The target is ribosomal protein S18 acetylase RimI from Micromonosporaceae.

Target sequence: MPPAYGRAAGCRVATVWWAGGVTTALIAPAAPVDAGEILTVQRAAYVVEAQRYADPFLPPLTETLEEVRAALADGQVVLAARLGSRLVGSVRARVEGGTAHVGRLSVAPDQQGRGLGGRLLRAVEAACADRVSRFALFTGADSGQNLRLYHRHGYQVVGHRPDPNGIRLALLEKRLTPVADPNGSACG

Starting minibinder: MKEKLTEEEHKELDKMAKEYLKKEGLTDEEKALLRKYERKMGNWTDEEIDEYIEYVYWEDGNTRQGKLVFMLLQIVKEFKKIRRERLQ

A model of the two together, with the target as the first chain:
């Protein structure tokens, strides 16, 4: 809820908001015109995984511009993070059967380590929360930073899948906690 | 039943995959990727194949690469069904 920030115009409210300036990335739904920048950031972000697993054919690296455009047109949830005019991150989710399948979490290399990945993850979860009871995703089993990020956000490893290059893929899930029923038992 | 294919069985699988995928107009890069994947997947259990189908569906299901890999997985499953019938 915006405070009455026109009314809370004691200079303190305006000053607080401007203290962030353009140094904070803003997250919003992606538009079709974002496809090229999304692909650019995505490819830059996934090179490290390709090197870790010696696999240049990871799906985020083989996806084409036309396929990114198709995803934007297909009704997937696609979010973009912009620092000023520059797209610096993206994430997607497909909703099916009460599950949001999160993927393509990307942060530009020079913006990594500043919490933007977690912000994108929380934003895409919020965008799907009214349609799902569960979030699911895959990441490489040896991708320690990714695993720590997801664990901090309530995900747990629930299984592994094989990979043609002999590296295991971790399957992670997070279940939404139902809102307590007013007539239910008191919380402990 | 042994999951690991003999070299002759790998050649048969490769021939089957080439015939089934001929109409897709594969690039040289796609052929190399699919041959590499085929060599590994031929030795997977049915459970491992099904688990990778799930991964491809969610991670790559709407891309050309994902569709090609999906087709290859179906070919491998069919090959393993034929192989089991021969070995009975």
């Amino acid at each position: 809820m915006p405070p009455a920030y026109g009314r809370a115009a004691g200079c303190r409210v305006a000053t607080v908001w401007w203290a962030g300036g353009v140094t904070t990335a803003l997250i919003a739904p992606a538009a079709p015109v974002d496809a090229g920048e999304i692909l650019t950031v995505q490819r830059a972000a996934y090179v490290v995984e390709a090197q870790r697993y010696a696999d240049p054919f990871l799906p985020p690296l083989t996806e084409t511009l036309e396929e990114v455009r198709a995803a934007l047109a297909d009704g997937q949830v696609v979010l973009a993070a912009r620092l000023g005019s520059r797209l610096v991150g993206s994430v997607r989710a497909r909703v099916e059967g009460g599950t949001a399948h999160v993927g393509r979490l990307s942060v530009a290399p020079d913006q990594q380590g500043r919490g933007l990945g977690g912000r994108l993850l929380r934003a895409v979860e919020a965008a799907c929360a009214d349609r799902v009871s569960r979030f699911a995703l895959f990441t490489g089993a040896d991708s320690g930073q990714n695993l720590r990020l997801y664990h901090r956000h309530g995900y747990q490893v629930v299984g592994h899948r094989p990979d043609p290059n002999g590296i295991r893929l971790a399957l992670l899930e997070k279940r939404l906690t139902p809102v307590a029923d007013p007539n239910g038992s008191a919380c402990g | 039943m042994k999951e690991k294919l003999t070299e002759e069985e790998h050649k048969e699988l490769d021939k089957m995959a080439k015939e089934y995928l001929k109409k897709e107009g594969l690039t040289d890069e796609e052929k190399a990727l699919l041959r590499k994947y085929e060599r590994k997947m031929g030795n997977w259990t049915d459970e491992e194949i099904d688990e990778y189908i799930e991964y491809v569906y969610w991670e790559d299901g709407n891309t050309r690469q994902g569709k090609l890999v999906f087709m290859l997985l179906q070919i491998v499953k069919e090959f393993k069904k034929i192989r089991r019938e021969r070995l009975q």

All structures and effects on binding here are computed, so they are presumably fair estimates, but none has been measured.

The first mutant changes binder Gly61 to Asn and Arg64 to Gly. Predicted affinity is far lower, and the binder cannot be placed reliably. Gly61, in a loop, has no steady contact in the parent, while Arg64 makes a backbone hydrogen bond with target Glu67. Either change could disturb the turn into helix 4.

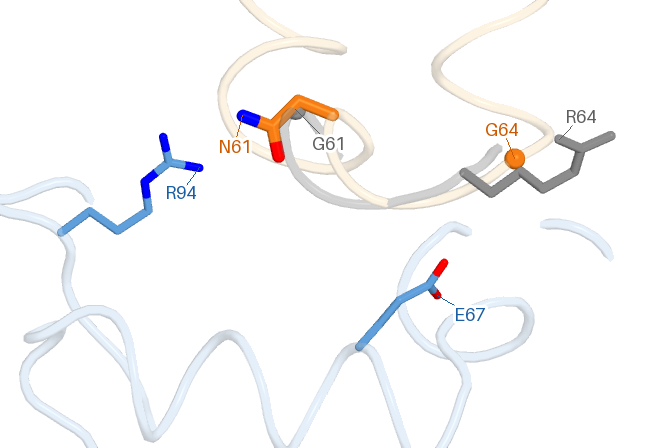
Gly61 to Asn and Arg64 to Gly near target Glu67 and Arg94, with old side chains gray, new ones orange and target residues blue. Dashes in these pictures mark polar contacts in a single prediction; a bond that most other predictions lack is treated as absent in the text.

Changing binder Gln65 to Arg, in helix 4, is computed to be favorable, and this mutant becomes the parent. Like Gln, Arg hydrogen-bonds to the backbone of target Phe57 and lies against target Thr62, though the hydrogen bond to Thr62 is gone. The longer, charged side chain may be a better donor to that backbone.

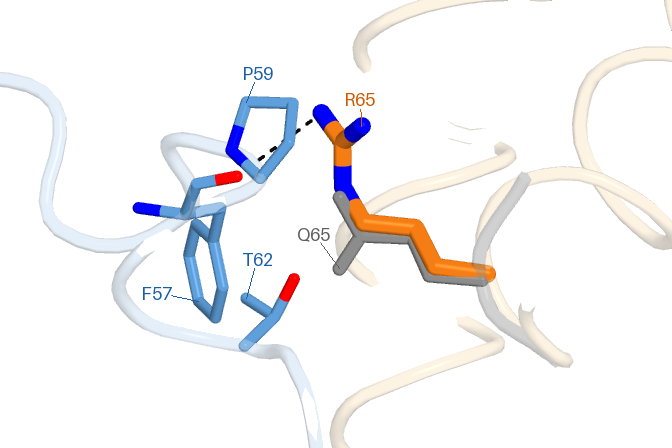
Gln65 to Arg beside target Phe57, Pro59 and Thr62.

With binder Glu48 to Arg and Glu54 to Tyr, both in helix 3, predicted affinity falls steeply and the binding mode becomes uncertain. In the parent, Glu48 rests on target Pro162 and Glu54 forms a salt bridge with target Arg161. Removing acids near that arginine plausibly hurts, but the pair does not show which matters more.

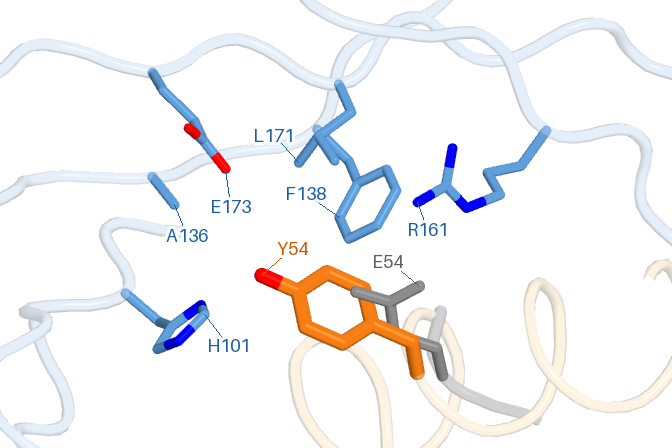
Glu54 to Tyr among target His101, Phe138 and Arg161.

Binder Glu59 to Tyr is computed to be unfavorable. Tyr keeps the backbone hydrogen bond with target Arg104, but trades the salt bridge to it and contact with target Phe138 for target Pro59 and Pro60. Binder Trp58 also leaves Phe138. The new nonpolar contacts apparently do not repay these losses.

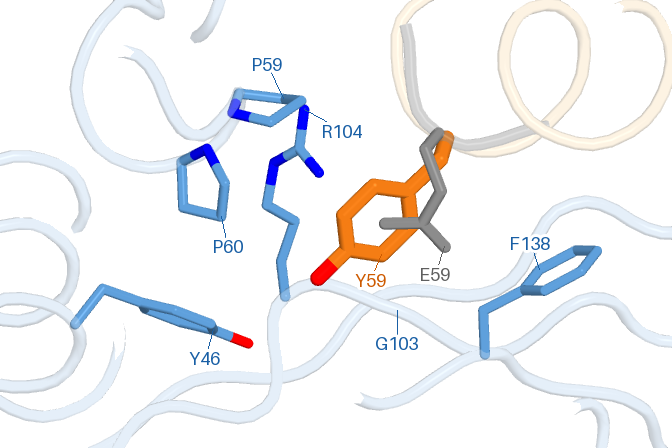
Glu59 to Tyr with target Pro59, Pro60, Arg104 and Phe138.

Predicted affinity is lower for binder Tyr55 to Ile. Both side chains sit against target Phe138 and Leu169, and Ile also reaches target Arg161, so the contacts alone do not explain the drop. A flat aromatic ring may fit this patch better than a branched chain.

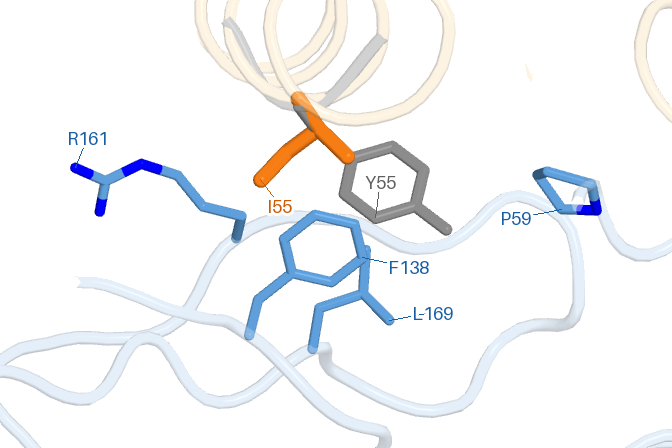
Tyr55 to Ile near target Phe138, Arg161 and Leu169.

Changing binder Arg65 to Asn lowers predicted affinity. Asn hydrogen-bonds to target Thr62 but loses the bond to the backbone of target Phe57. Gln and Arg both reach that backbone, which suggests that Asn is too short.

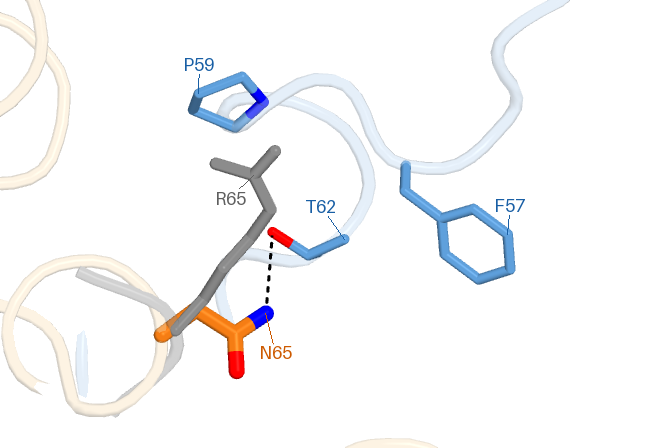
Arg65 to Asn beside target Phe57, Pro59 and Thr62.

Binder Glu54 to Met is computed to be strongly unfavorable, leaving no dependable model of the complex. Met is similar in length to Glu but cannot form the salt bridge with target Arg161. The charge probably matters, which also fits the earlier mutant carrying Tyr here.

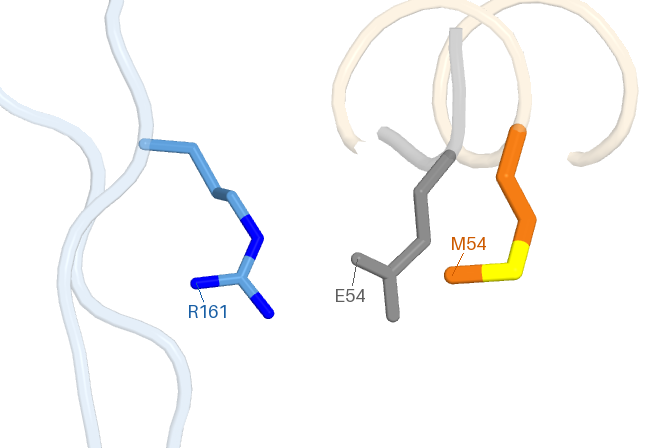
Glu54 to Met, overlaid on the parent's pose, next to target Arg161.

For binder Trp44 to Leu, predicted affinity is much lower and the binder's position is unresolved. From the loop before helix 3, Trp44 spans target Pro162, Asp163 and Pro164. Prolines stack well on aromatic rings, and Leu likely offers too little surface.

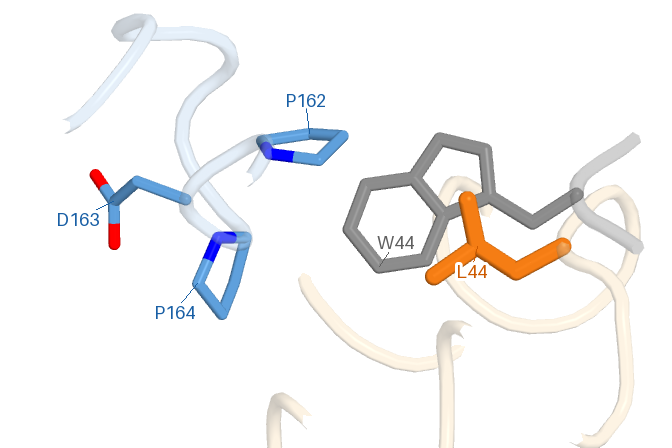
Trp44 to Leu against target Pro162, Asp163 and Pro164.

Binder Glu51 to Asp is computed to be about neutral, and the parent is retained. Asp keeps the contact with target Arg161 and adds a salt bridge to it. The extra ion pair may be worth little because binder Glu54 already engages that arginine.

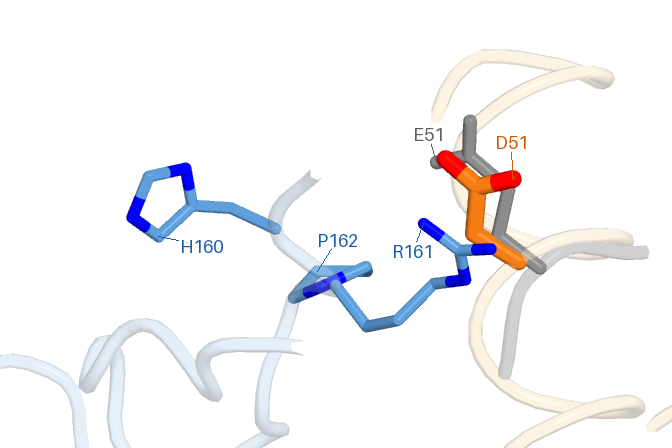
Glu51 to Asp near target His160, Arg161 and Pro162.

Predicted affinity rises with binder Glu29 to Ala, in helix 2, giving a new parent. Glu has no steady contact and Ala only grazes target Phe57, so the gain seems indirect. Binder Ala32 now meets Phe57, and binder Lys36 contacts target Asp55 and hydrogen-bonds to the backbone of target Ala54, although helix 3 loses some contact. A small, uncharged residue may let helix 2 settle against this loop.

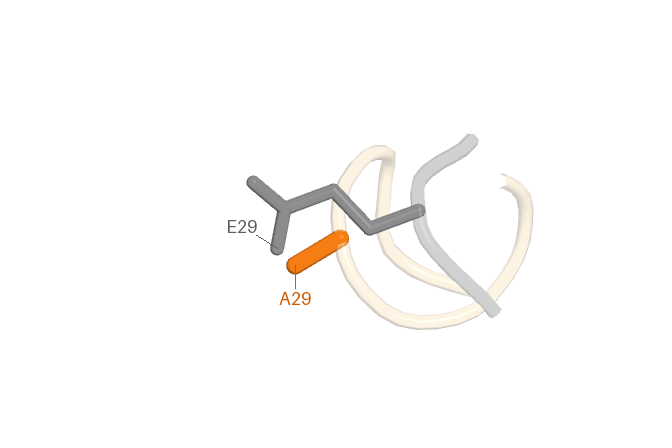
Glu29 to Ala, with no target residue close enough to be drawn.

Together, binder Leu33 to Ile and Tyr55 to Phe leave predicted affinity about the same, and neither is kept. Ile33 stays on target Phe57, while Phe55 holds target Phe138 and Leu169 and adds target Pro59. Helix 3 gains contacts as helix 2 loses its recent ones. The ring at 55 seems more important than the hydroxyl, though the two changes could offset each other.

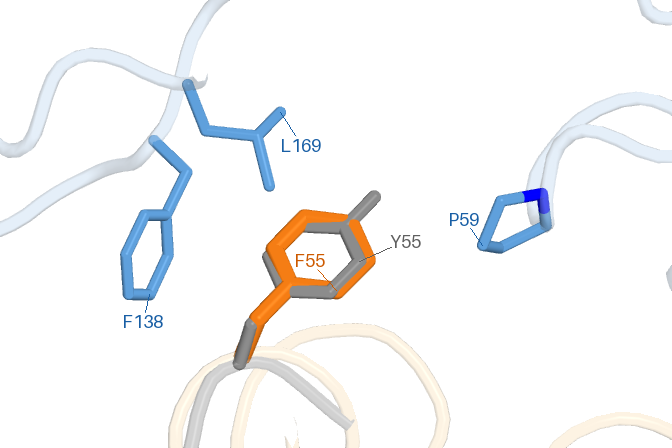
Tyr55 to Phe with target Pro59, Phe138 and Leu169.

The mutant with binder Ala32 to Ser and Asp60 to Val is computed to be highly unfavorable and has no well-defined placement. In the parent, Ala32 touches target Phe57 and Asp60 touches target Pro59. A polar group beside Phe57 or the loss of an acid near target Arg104 could be responsible.

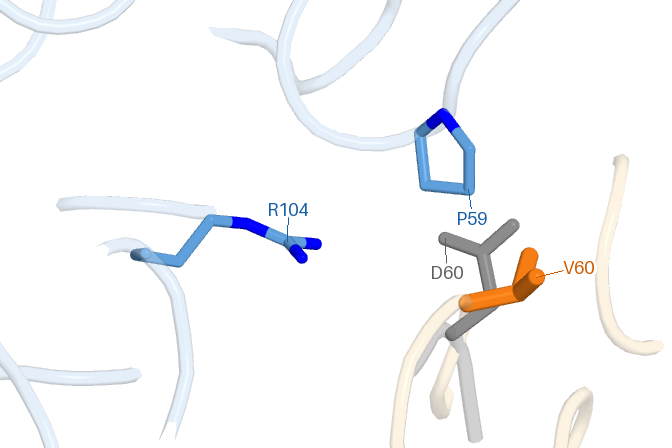
Asp60 to Val near target Pro59 and Arg104.

Predicted affinity drops sharply for binder Glu48 to Tyr with Arg64 to Phe, and the modelled arrangement is unreliable. The parent uses these positions to contact target Pro162 and to make the backbone hydrogen bond with target Glu67. Each change swaps a charge for a bulky ring, and their effects cannot be separated.

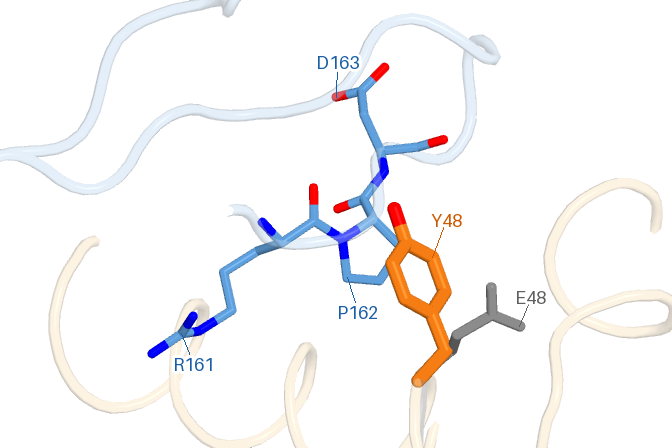
Glu48 to Tyr, overlaid on the parent's pose, near target Arg161, Pro162 and Asp163.

Binder Gly61 to Pro makes little difference to predicted affinity and is not carried forward. Pro brushes target Arg94, while binder Trp58 loses contact with target Phe138. The loop apparently tolerates a rigid residue, hinting that the first mutant's drop was not simply due to losing glycine's flexibility.

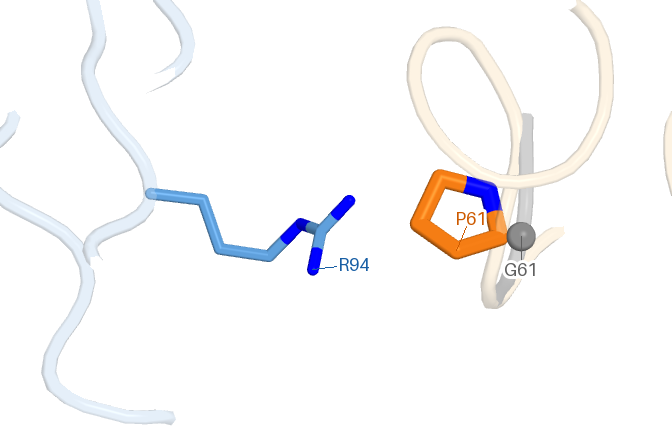
Gly61 to Pro beside target Arg94.

On its own, binder Glu48 to Arg is computed to be very unfavorable. Arg still lies on target Pro162, but binder Ala32 and Lys36 lose contacts with target Phe57, and Lys36 also leaves target Asp55. The local contacts do not explain so large an effect. Losing an acid near target Arg161 is a possible cause, consistent with both double mutants at this position.

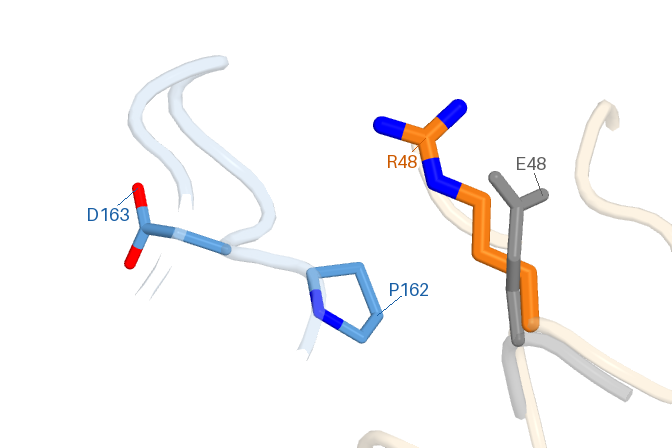
Glu48 to Arg near target Pro162 and Asp163.

With binder Leu33 to Met and Lys40 to Gly, predicted affinity is higher, and both changes are kept. Met takes over Leu's contact with target Phe57, while Gly keeps only a trace of Lys's contact with target Pro164. Binder Tyr37 gains a hydrogen bond to the Phe57 backbone, and binder Ala32 loses touch with that residue. Helix 2 may be reseating, but neither change can be credited alone.

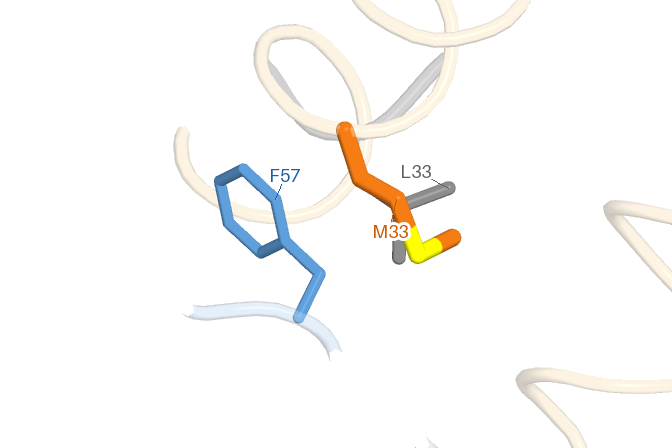
Leu33 to Met against target Phe57.

This last mutant is the best design, combining Glu29 to Ala, Leu33 to Met, Lys40 to Gly and Gln65 to Arg. Its predicted affinity is far higher than the starting design's, and its interface is modelled with confidence.

Final sequence: MKEKLTEEEHKELDKMAKEYLKKEGLTDAEKAMLRKYERGMGNWTDEEIDEYIEYVYWEDGNTRRGKLVFMLLQIVKEFKKIRRERLQ

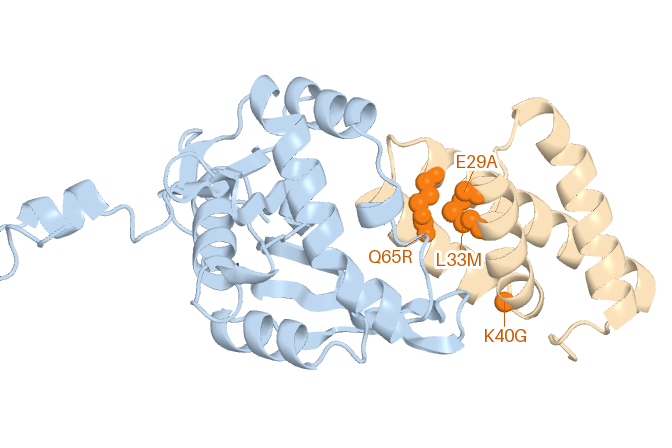
The final complex, with the target pale blue, the binder pale orange and side chains that differ from the start as orange spheres.

For this target, the predictions favor aromatic rings at binder position 44, over target Pro162 to Pro164, and at 55, on target Phe138 and Leu169. Binder Tyr57 and Trp58, never varied, cover the strands around target Arg94 and Glu96. Acids are favored at binder 54 and 59, paired with target Arg161 and Arg104, and at 48, while Glu and Asp serve equally at 51.

Around target Phe57, the predictions favor a small residue at binder 29, a nonpolar one at 33 (Met, tested with Gly40) and a long hydrogen-bond donor at 65, with binder Lys36 and Tyr37 bonding to the same target loop. They disfavor replacing the acids that face the target's arginines, putting Arg at 48, swapping the rings at 44 or 55 for aliphatic chains, and shortening 65. Binder Ala32, Asp60 and Arg64 are best left alone, although the evidence there comes only from double mutants.